Minibinder substitutions against an AHH domain-containing protein

The binder covers a short helix and the following loop of an AHH domain-containing protein from Bacillota. The helix presents a proline and a leucine among polar side chains, and the loop is rich in acidic residues. All structures and outcomes here are computed predictions of the interface, and none is measured.

Target sequence: MRNFQDAHPTKPVQIHHFASNKSKVYTPQFELILQNYEDLDLDGEWNKEPLHHQGRHPNDYHDFVLQQMKDINLIAQGNSEIFKKEFESRVKDVIRNKEEMLYSAYWKKLKSGS

Starting design: NAAEELRRRVIKKFFRRAARELRREKPGISSRRAALEEYLREKGEERVFEALLERLKRIGEVAGVDLIPAVSEEAFRRIAEEVAQ

The two are predicted to dock like this:
Amino acid sequence: MRNFQDAHPTKPVQIHHFASNKSKVYTPQFELILQNYEDLDLDGEWNKEPLHHQGRHPNDYHDFVLQQMKDINLIAQGNSEIFKKEFESRVKDVIRNKEEMLYSAYWKKLKSGS
Amino acid sequence: NAAEELRRRVIKKFFRRAARELRREKPGISSRRAALEEYLREKGEERVFEALLERLKRIGEVAGVDLIPAVSEEAFRRIAEEVAQ
């Protein structure tokens, strides 16, 4: 087998915005939460990481991130350092260690009780 | 009121980000005022204000309040001046 990458393609390493800045539905919701944090925006390093990923991500993924940000907002209460610390543990660490959460197959399997 | 405070926050953050992006792209520009002036000149003031109105509309829809200023251009220029300080 001369080109095994065709059988097992590796997704490119691309900068991932955990809370998307490209969604008409979700981005305004993330931005509303972030209005409580004067020095935080979606392009900050707190929201970005190089990951092996490609393409658009499912609404279930965005719903997960949104729910975490709502919970974090209740905890941080306007404190940007607490927000970033909680975002690291509740969002970035989780997804970094389970990149399948970026794709619909993960959520479909989860909802089917598997 | 809460809607006026949110409107001001959205507009202020928009211009702070714009200045930060412009200074990153053009490191020779050393002040927020110069960065905002160049941003508005380069991108076009009318286009920038239309983008800001769309952002206010989208966030307002999520928050359930009307964030559009009664006199938009005046409100935007006032807050841009506050950011430039």

The starting design is a helical minibinder of 85 residues. Its helix 3 lies against target P28, Q29, E31 and L32, while its helix 1 runs from target L32 and Q35 to the loop residues E38, D41 and D43. Every substitution is in the binder. Each mutant is made from, and compared with, the best design so far, called the working design. Substitutions carry forward only where stated.

R9D reverses the charge of a helix 1 arginine that just grazes target Q35 and N36. It leaves the design a weaker predicted binder. The mutant has no reliable modelled position on the target, and the likely cost is added negative charge near an acidic surface.

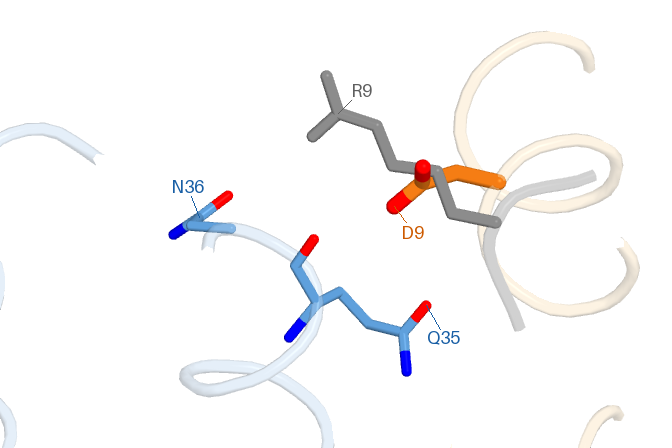
R9D beside target Q35 and N36, with the old side chain gray, the new one orange and target residues blue. These views use one predicted model apiece and draw its polar contacts as dashes; the description keeps to bonds found in a majority of the models.

L6S/I59W changes a helix 1 leucine resting on target L32 and Q35, and a helix 3 isoleucine resting on target P28 and L32. Placed in the working design, the pair shifts predicted binding very unfavorably. No clear binding mode emerges. Serine may supply too little nonpolar surface, or tryptophan too much bulk.

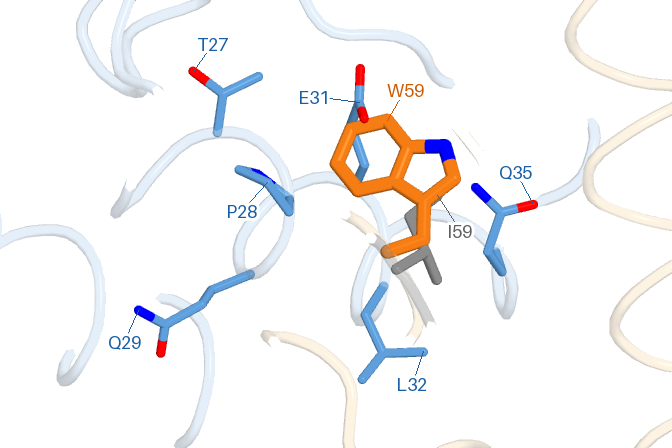
I59W laid onto the earlier design's pose, near target P28, E31, L32 and Q35.

R17H/R20W replaces two helix 1 arginines that form salt bridges with target D43 and D41, respectively. What this mutant does to predicted binding is reduce it. Its placement is uncertain, but losing two positive charges opposite the acidic loop is a plausible cause.

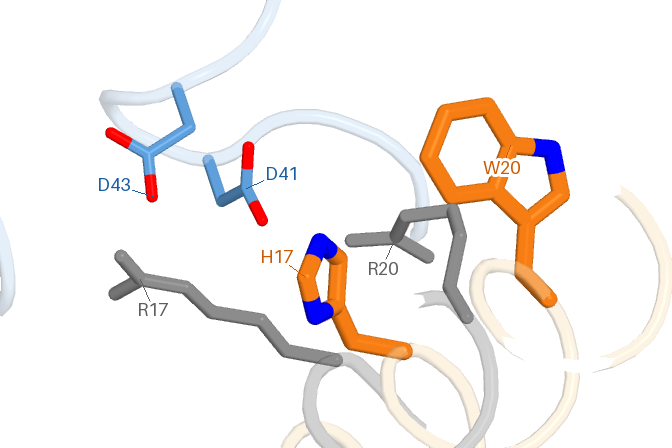
R17H and R20W with target D41 and D43.

K13R/A63S alters a helix 1 lysine that hydrogen-bonds to the backbone of target L34, Y37 and L40, and a helix 3 alanine touching target L32. By the model's reckoning, the mutant is a weaker binder than the working design. Its contacts are unresolved. Arginine may fit the backbone site poorly, or serine's hydroxyl may sit badly against leucine.

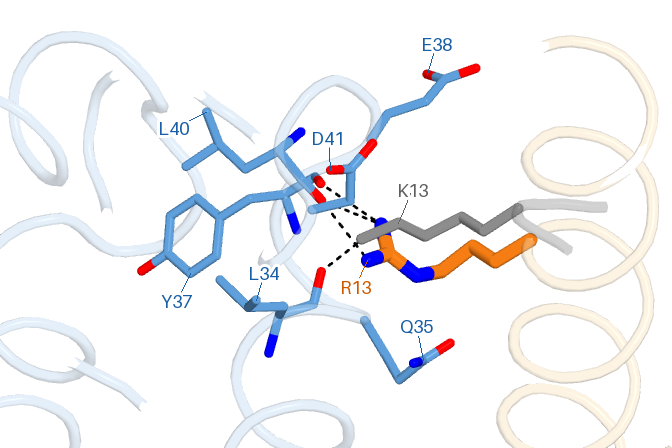
K13R with target L34, Y37, L40 and their neighbors.

L6K puts a charge in place of the leucine contacting target L32 and Q35. With this substitution, predicted affinity slips. The model cannot place the mutant firmly, which suggests that this spot needs nonpolar contact despite the acidic loop farther along.

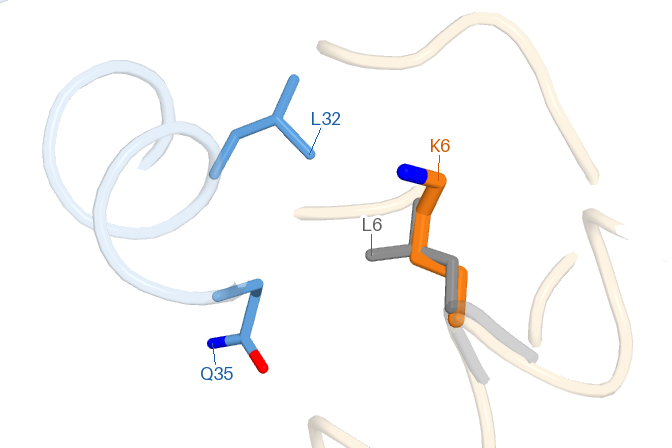
L6K with target L32 and Q35.

R9E/V62I changes the arginine at the edge of target Q35 and N36, and enlarges a helix 3 valine nestled against target P28, Q29 and L32. We'd expect binding to be far weaker than the working design's. No dependable complex results, and charge repulsion or crowding could each contribute.

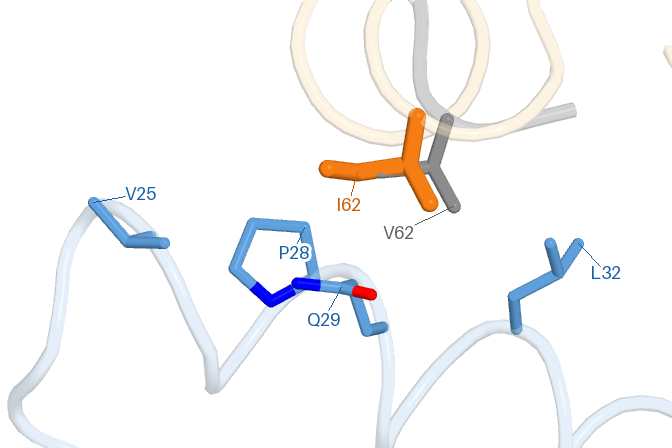
V62I with target V25, P28, Q29 and L32.

V10H replaces a helix 1 valine lying against target Q35. It leaves the design a much weaker binder in the prediction. The mutant finds no settled position, perhaps because a larger, polar ring cannot fit where the compact valine sits.

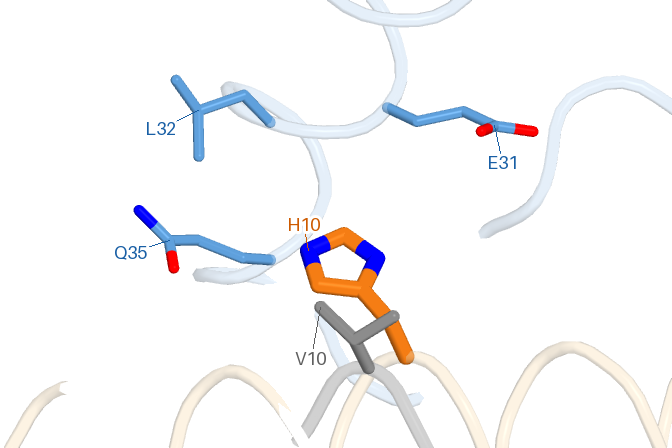
V10H with target E31, L32 and Q35.

K12N changes a helix 1 lysine with no consistent target contact. Placed in the working design, it leaves predicted binding about where it was. The asparagine also makes no lasting contact, which probably explains the indifference, although binder R17 now touches target D41. The working design keeps K12.

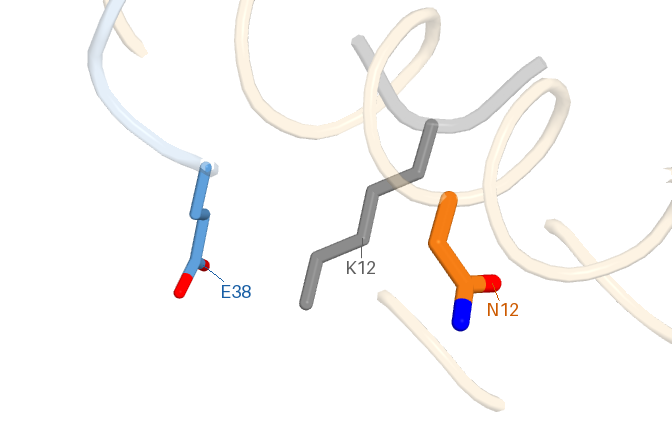
K12N with target E38.

K13I/R58M removes the lysine bonded to the backbone of target L34, Y37 and L40, along with a helix 3 arginine that touches target P28 and sits near the like-charged target K24. What the pair does to predicted binding is improve it, and this mutant becomes the working design.

Binder I13 packs against target Q35 and E38, and binder M58 against target P28 and E31. Binder R9 settles onto target Q35 as binder L6 leaves it, while binder R17 gains a hydrogen bond to the backbone of target L40 and contact with target D41. Relief of repulsion and new packing may both help, but neither substitution is tested alone.

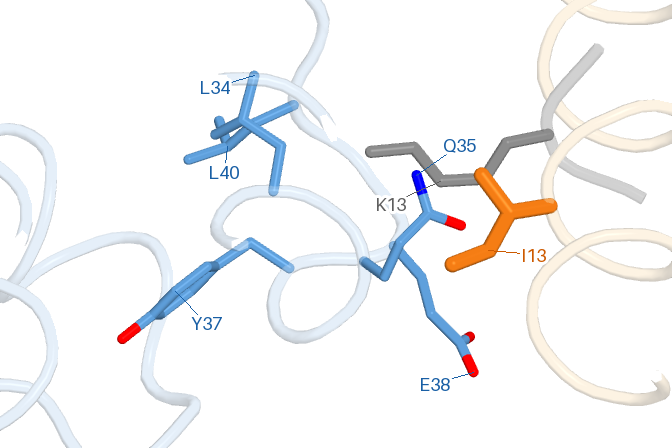
K13I with target L34, Q35, Y37, E38 and L40.

R20Y/I59Y replaces an arginine that touches target D39 and pairs with D41, and the isoleucine now against target E31 and L32. By the model's reckoning, this is a far weaker binder than the working design. It has no trustworthy pose. The lost salt bridge and an oversized ring at binder position 59 are both suspects.

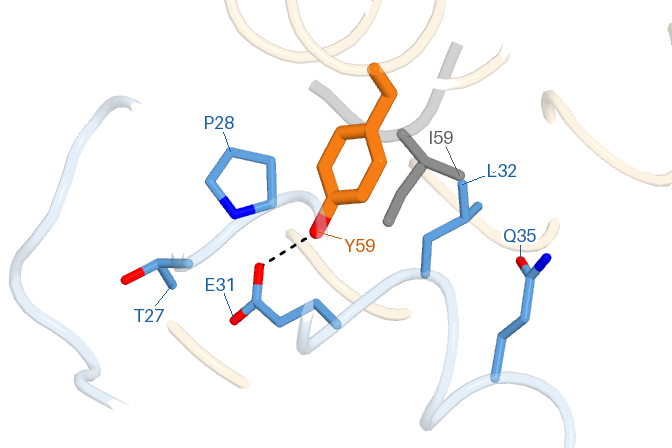
I59Y with target T27, P28, E31, L32 and Q35.

R9P replaces the arginine now resting on target Q35. Where this substitution is made, predicted affinity falls steeply. No convincing complex forms in the model. Proline lacks the backbone hydrogen that a helix uses for bonding, so it probably distorts helix 1 as well as removing a contact.

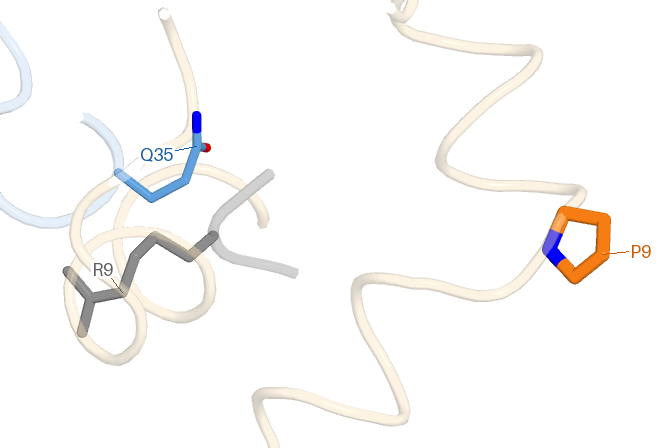
R9P laid onto the earlier design's pose, beside target Q35.

V62A trims the valine facing target P28, Q29 and L32. For this mutant, we'd expect binding to be stronger than the working design's, and the substitution is carried forward. Alanine touches the same target residues, so the contacts alone do not explain the gain. A smaller side chain may let the helices sit together more comfortably.

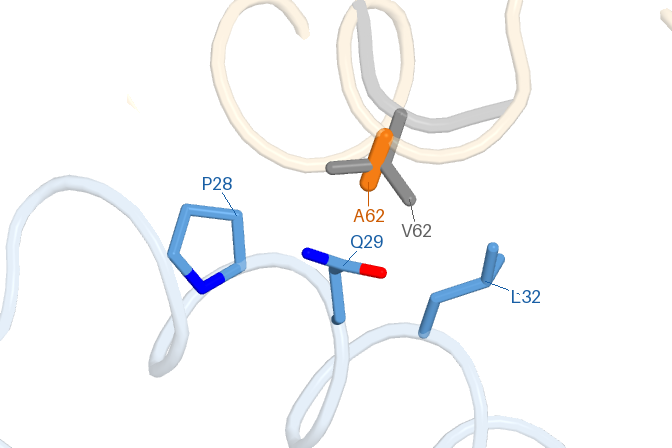
V62A with target P28, Q29 and L32.

A63L enlarges the neighboring alanine, which contacts target L32. It leaves the design a far weaker predicted binder. The model finds no secure placement, most likely because leucine overfills a space suited to a methyl group.

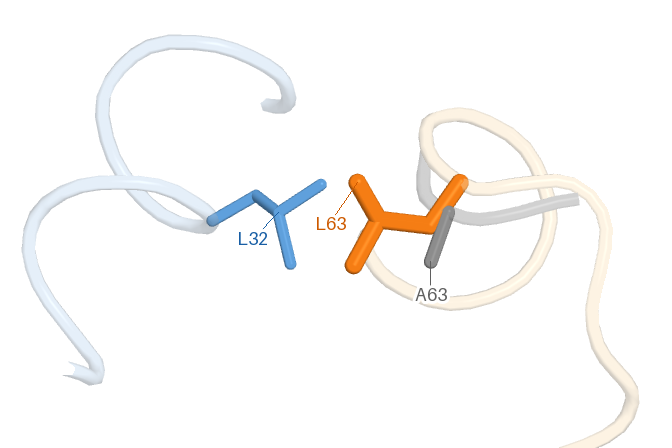
A63L laid onto the earlier design's pose, beside target L32.

L22M changes a helix 1 leucine that makes no sustained contact with the target. In the working design, it shifts predicted binding unfavorably. Methionine stays off the target too, and binder L6 regains target Q35, so the contacts do not account for the loss.

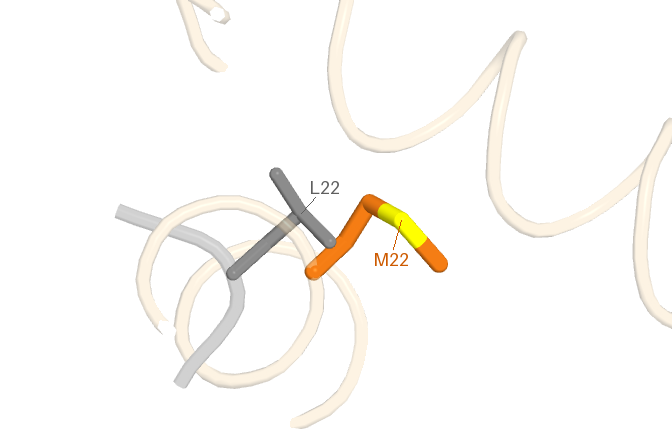
L22M, with no target residue close enough to be drawn.

L6F/I59R changes the leucine on target L32 and the isoleucine on target L32 and Q35. What this mutant does to predicted binding is reduce it sharply. Its contacts cannot be assigned. Both new side chains may crowd target L32, and arginine also brings charge to a nonpolar patch.

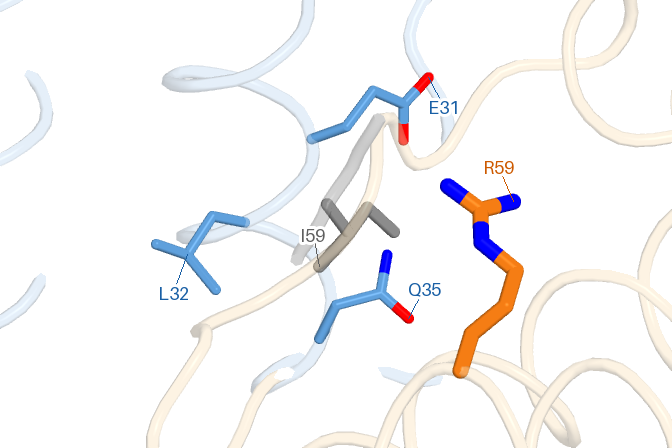
I59R laid onto the earlier design's pose, near target E31, L32 and Q35.

R20L removes the arginine that lies against target D39 and forms a salt bridge with D41. By the model's reckoning, the mutant is much weaker at binding than the working design. It lacks a well-defined pose. As a lone substitution, it suggests that this arginine's polar hold on the loop matters.

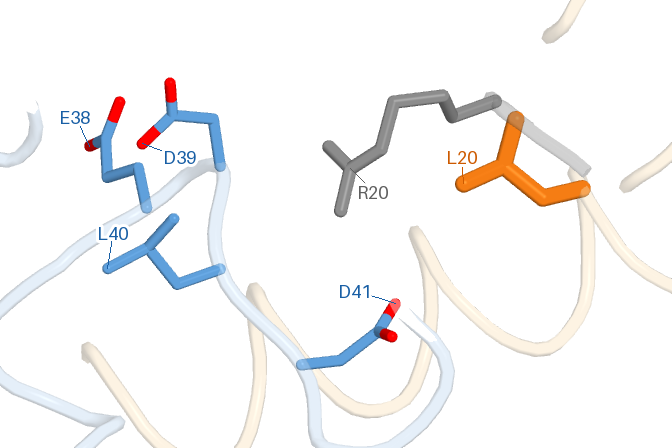
R20L with target E38, D39, L40 and D41.

R9E/R20K changes the arginine on target Q35 and the one on target D39 and D41. Where both substitutions are made, predicted affinity drops a long way, and the binding geometry is left undetermined. Lysine keeps the charge but has less reach. Since R9D is unfavorable alone, the glutamate may explain some or all of the loss.

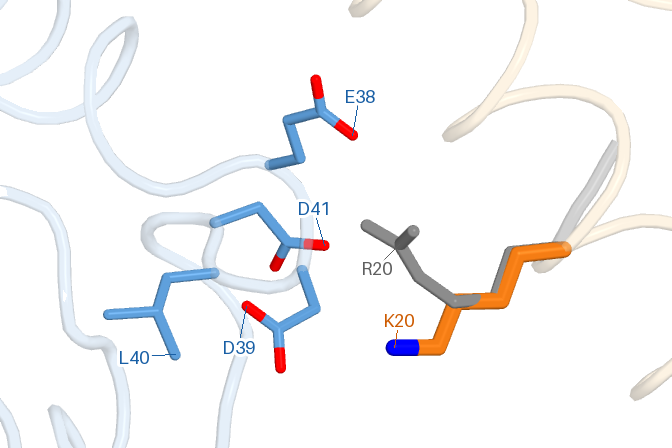
R20K laid onto the earlier design's pose, near target E38, D39, L40 and D41.

R16L/A80L replaces a helix 1 arginine salt-bridged to target E38, and a helix 4 alanine with no regular target contact. We'd expect binding to be stronger than the working design's, and both substitutions are kept. Binder L16 lies against target E38, while binder L80 stays off the target. Packing along the glutamate's carbon chain may outweigh the salt bridge, or L80 may steady the binder's fold. The two effects cannot be separated.

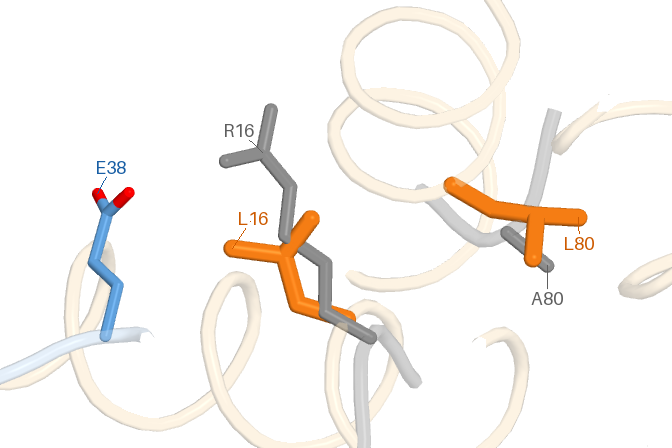
R16L and A80L, with target E38.

V10Y/I59N changes the valine on target Q35 and the isoleucine spanning target E31, L32 and Q35. The pair leaves the design a far weaker predicted binder. The binder shifts, so that its Y10 meets target N36 and Q77 and its N59 hydrogen-bonds to target N36. Binder L6 and R9 leave target L32 and Q35 for Q77, and binder K12 loses a salt bridge it has by now formed with target E38. The new contacts apparently cannot replace the original nonpolar fit.

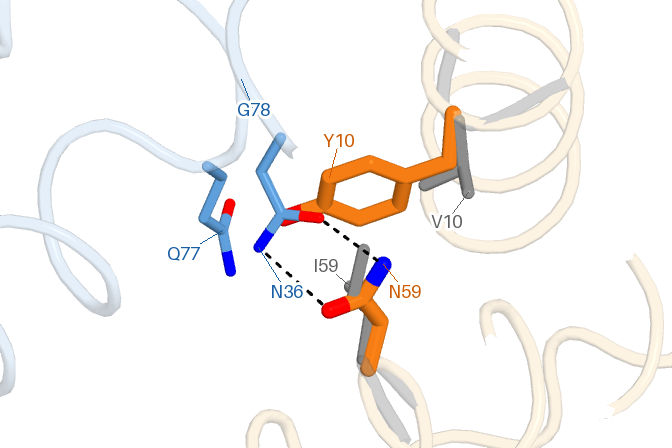
V10Y and I59N with target N36, Q77 and G78, the old binder laid onto the new pose.

The best design overall carries K13I/R16L/R58M/V62A/A80L. It is predicted to bind far better than the starting design, and its interface is modelled with confidence.

Final design: NAAEELRRRVIKIFFLRAARELRREKPGISSRRAALEEYLREKGEERVFEALLERLKMIGEAAGVDLIPAVSEEAFRRILEEVAQ

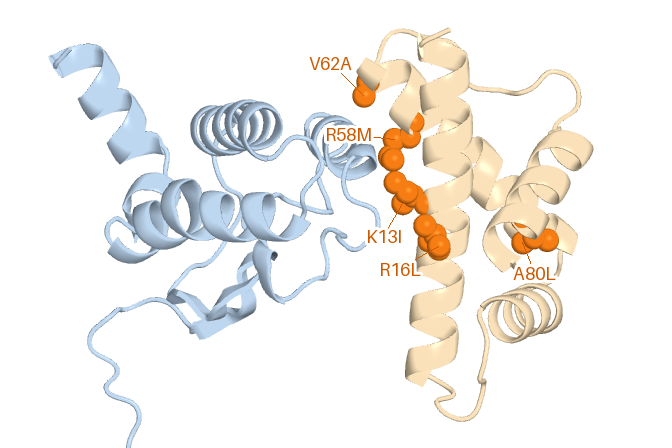
The final complex, with the target pale blue, the binder pale orange and side chains that differ from the start as orange spheres.

Against the target helix from P28 to Q35, the predictions favor a close-fitting nonpolar face, made of binder L6, V10, I13, M58, I59, A62 and A63. Alanine is the best residue tried at positions 62 and 63, and aliphatic side chains suit 6, 10 and 59, although 59 is only ever changed alongside another position. I13 and M58 are favored as a pair over the original basic residues.

Around that face, the predictions favor arginine at binder positions 9, 17 and 20, with the evidence for 17 coming from a paired change. In the final model, binder R9 rests on target Q35, binder R17 and R20 hydrogen-bond to the target loop's backbone, and binder R17 and R55 pair with target E31. Not every salt bridge is needed, since leucine serves at binder position 16 when accompanied by L80. The changes to avoid are an acidic residue or proline at 9, loss of the arginine at 20, and bulky or polar side chains at 6, 10, 59 and 63.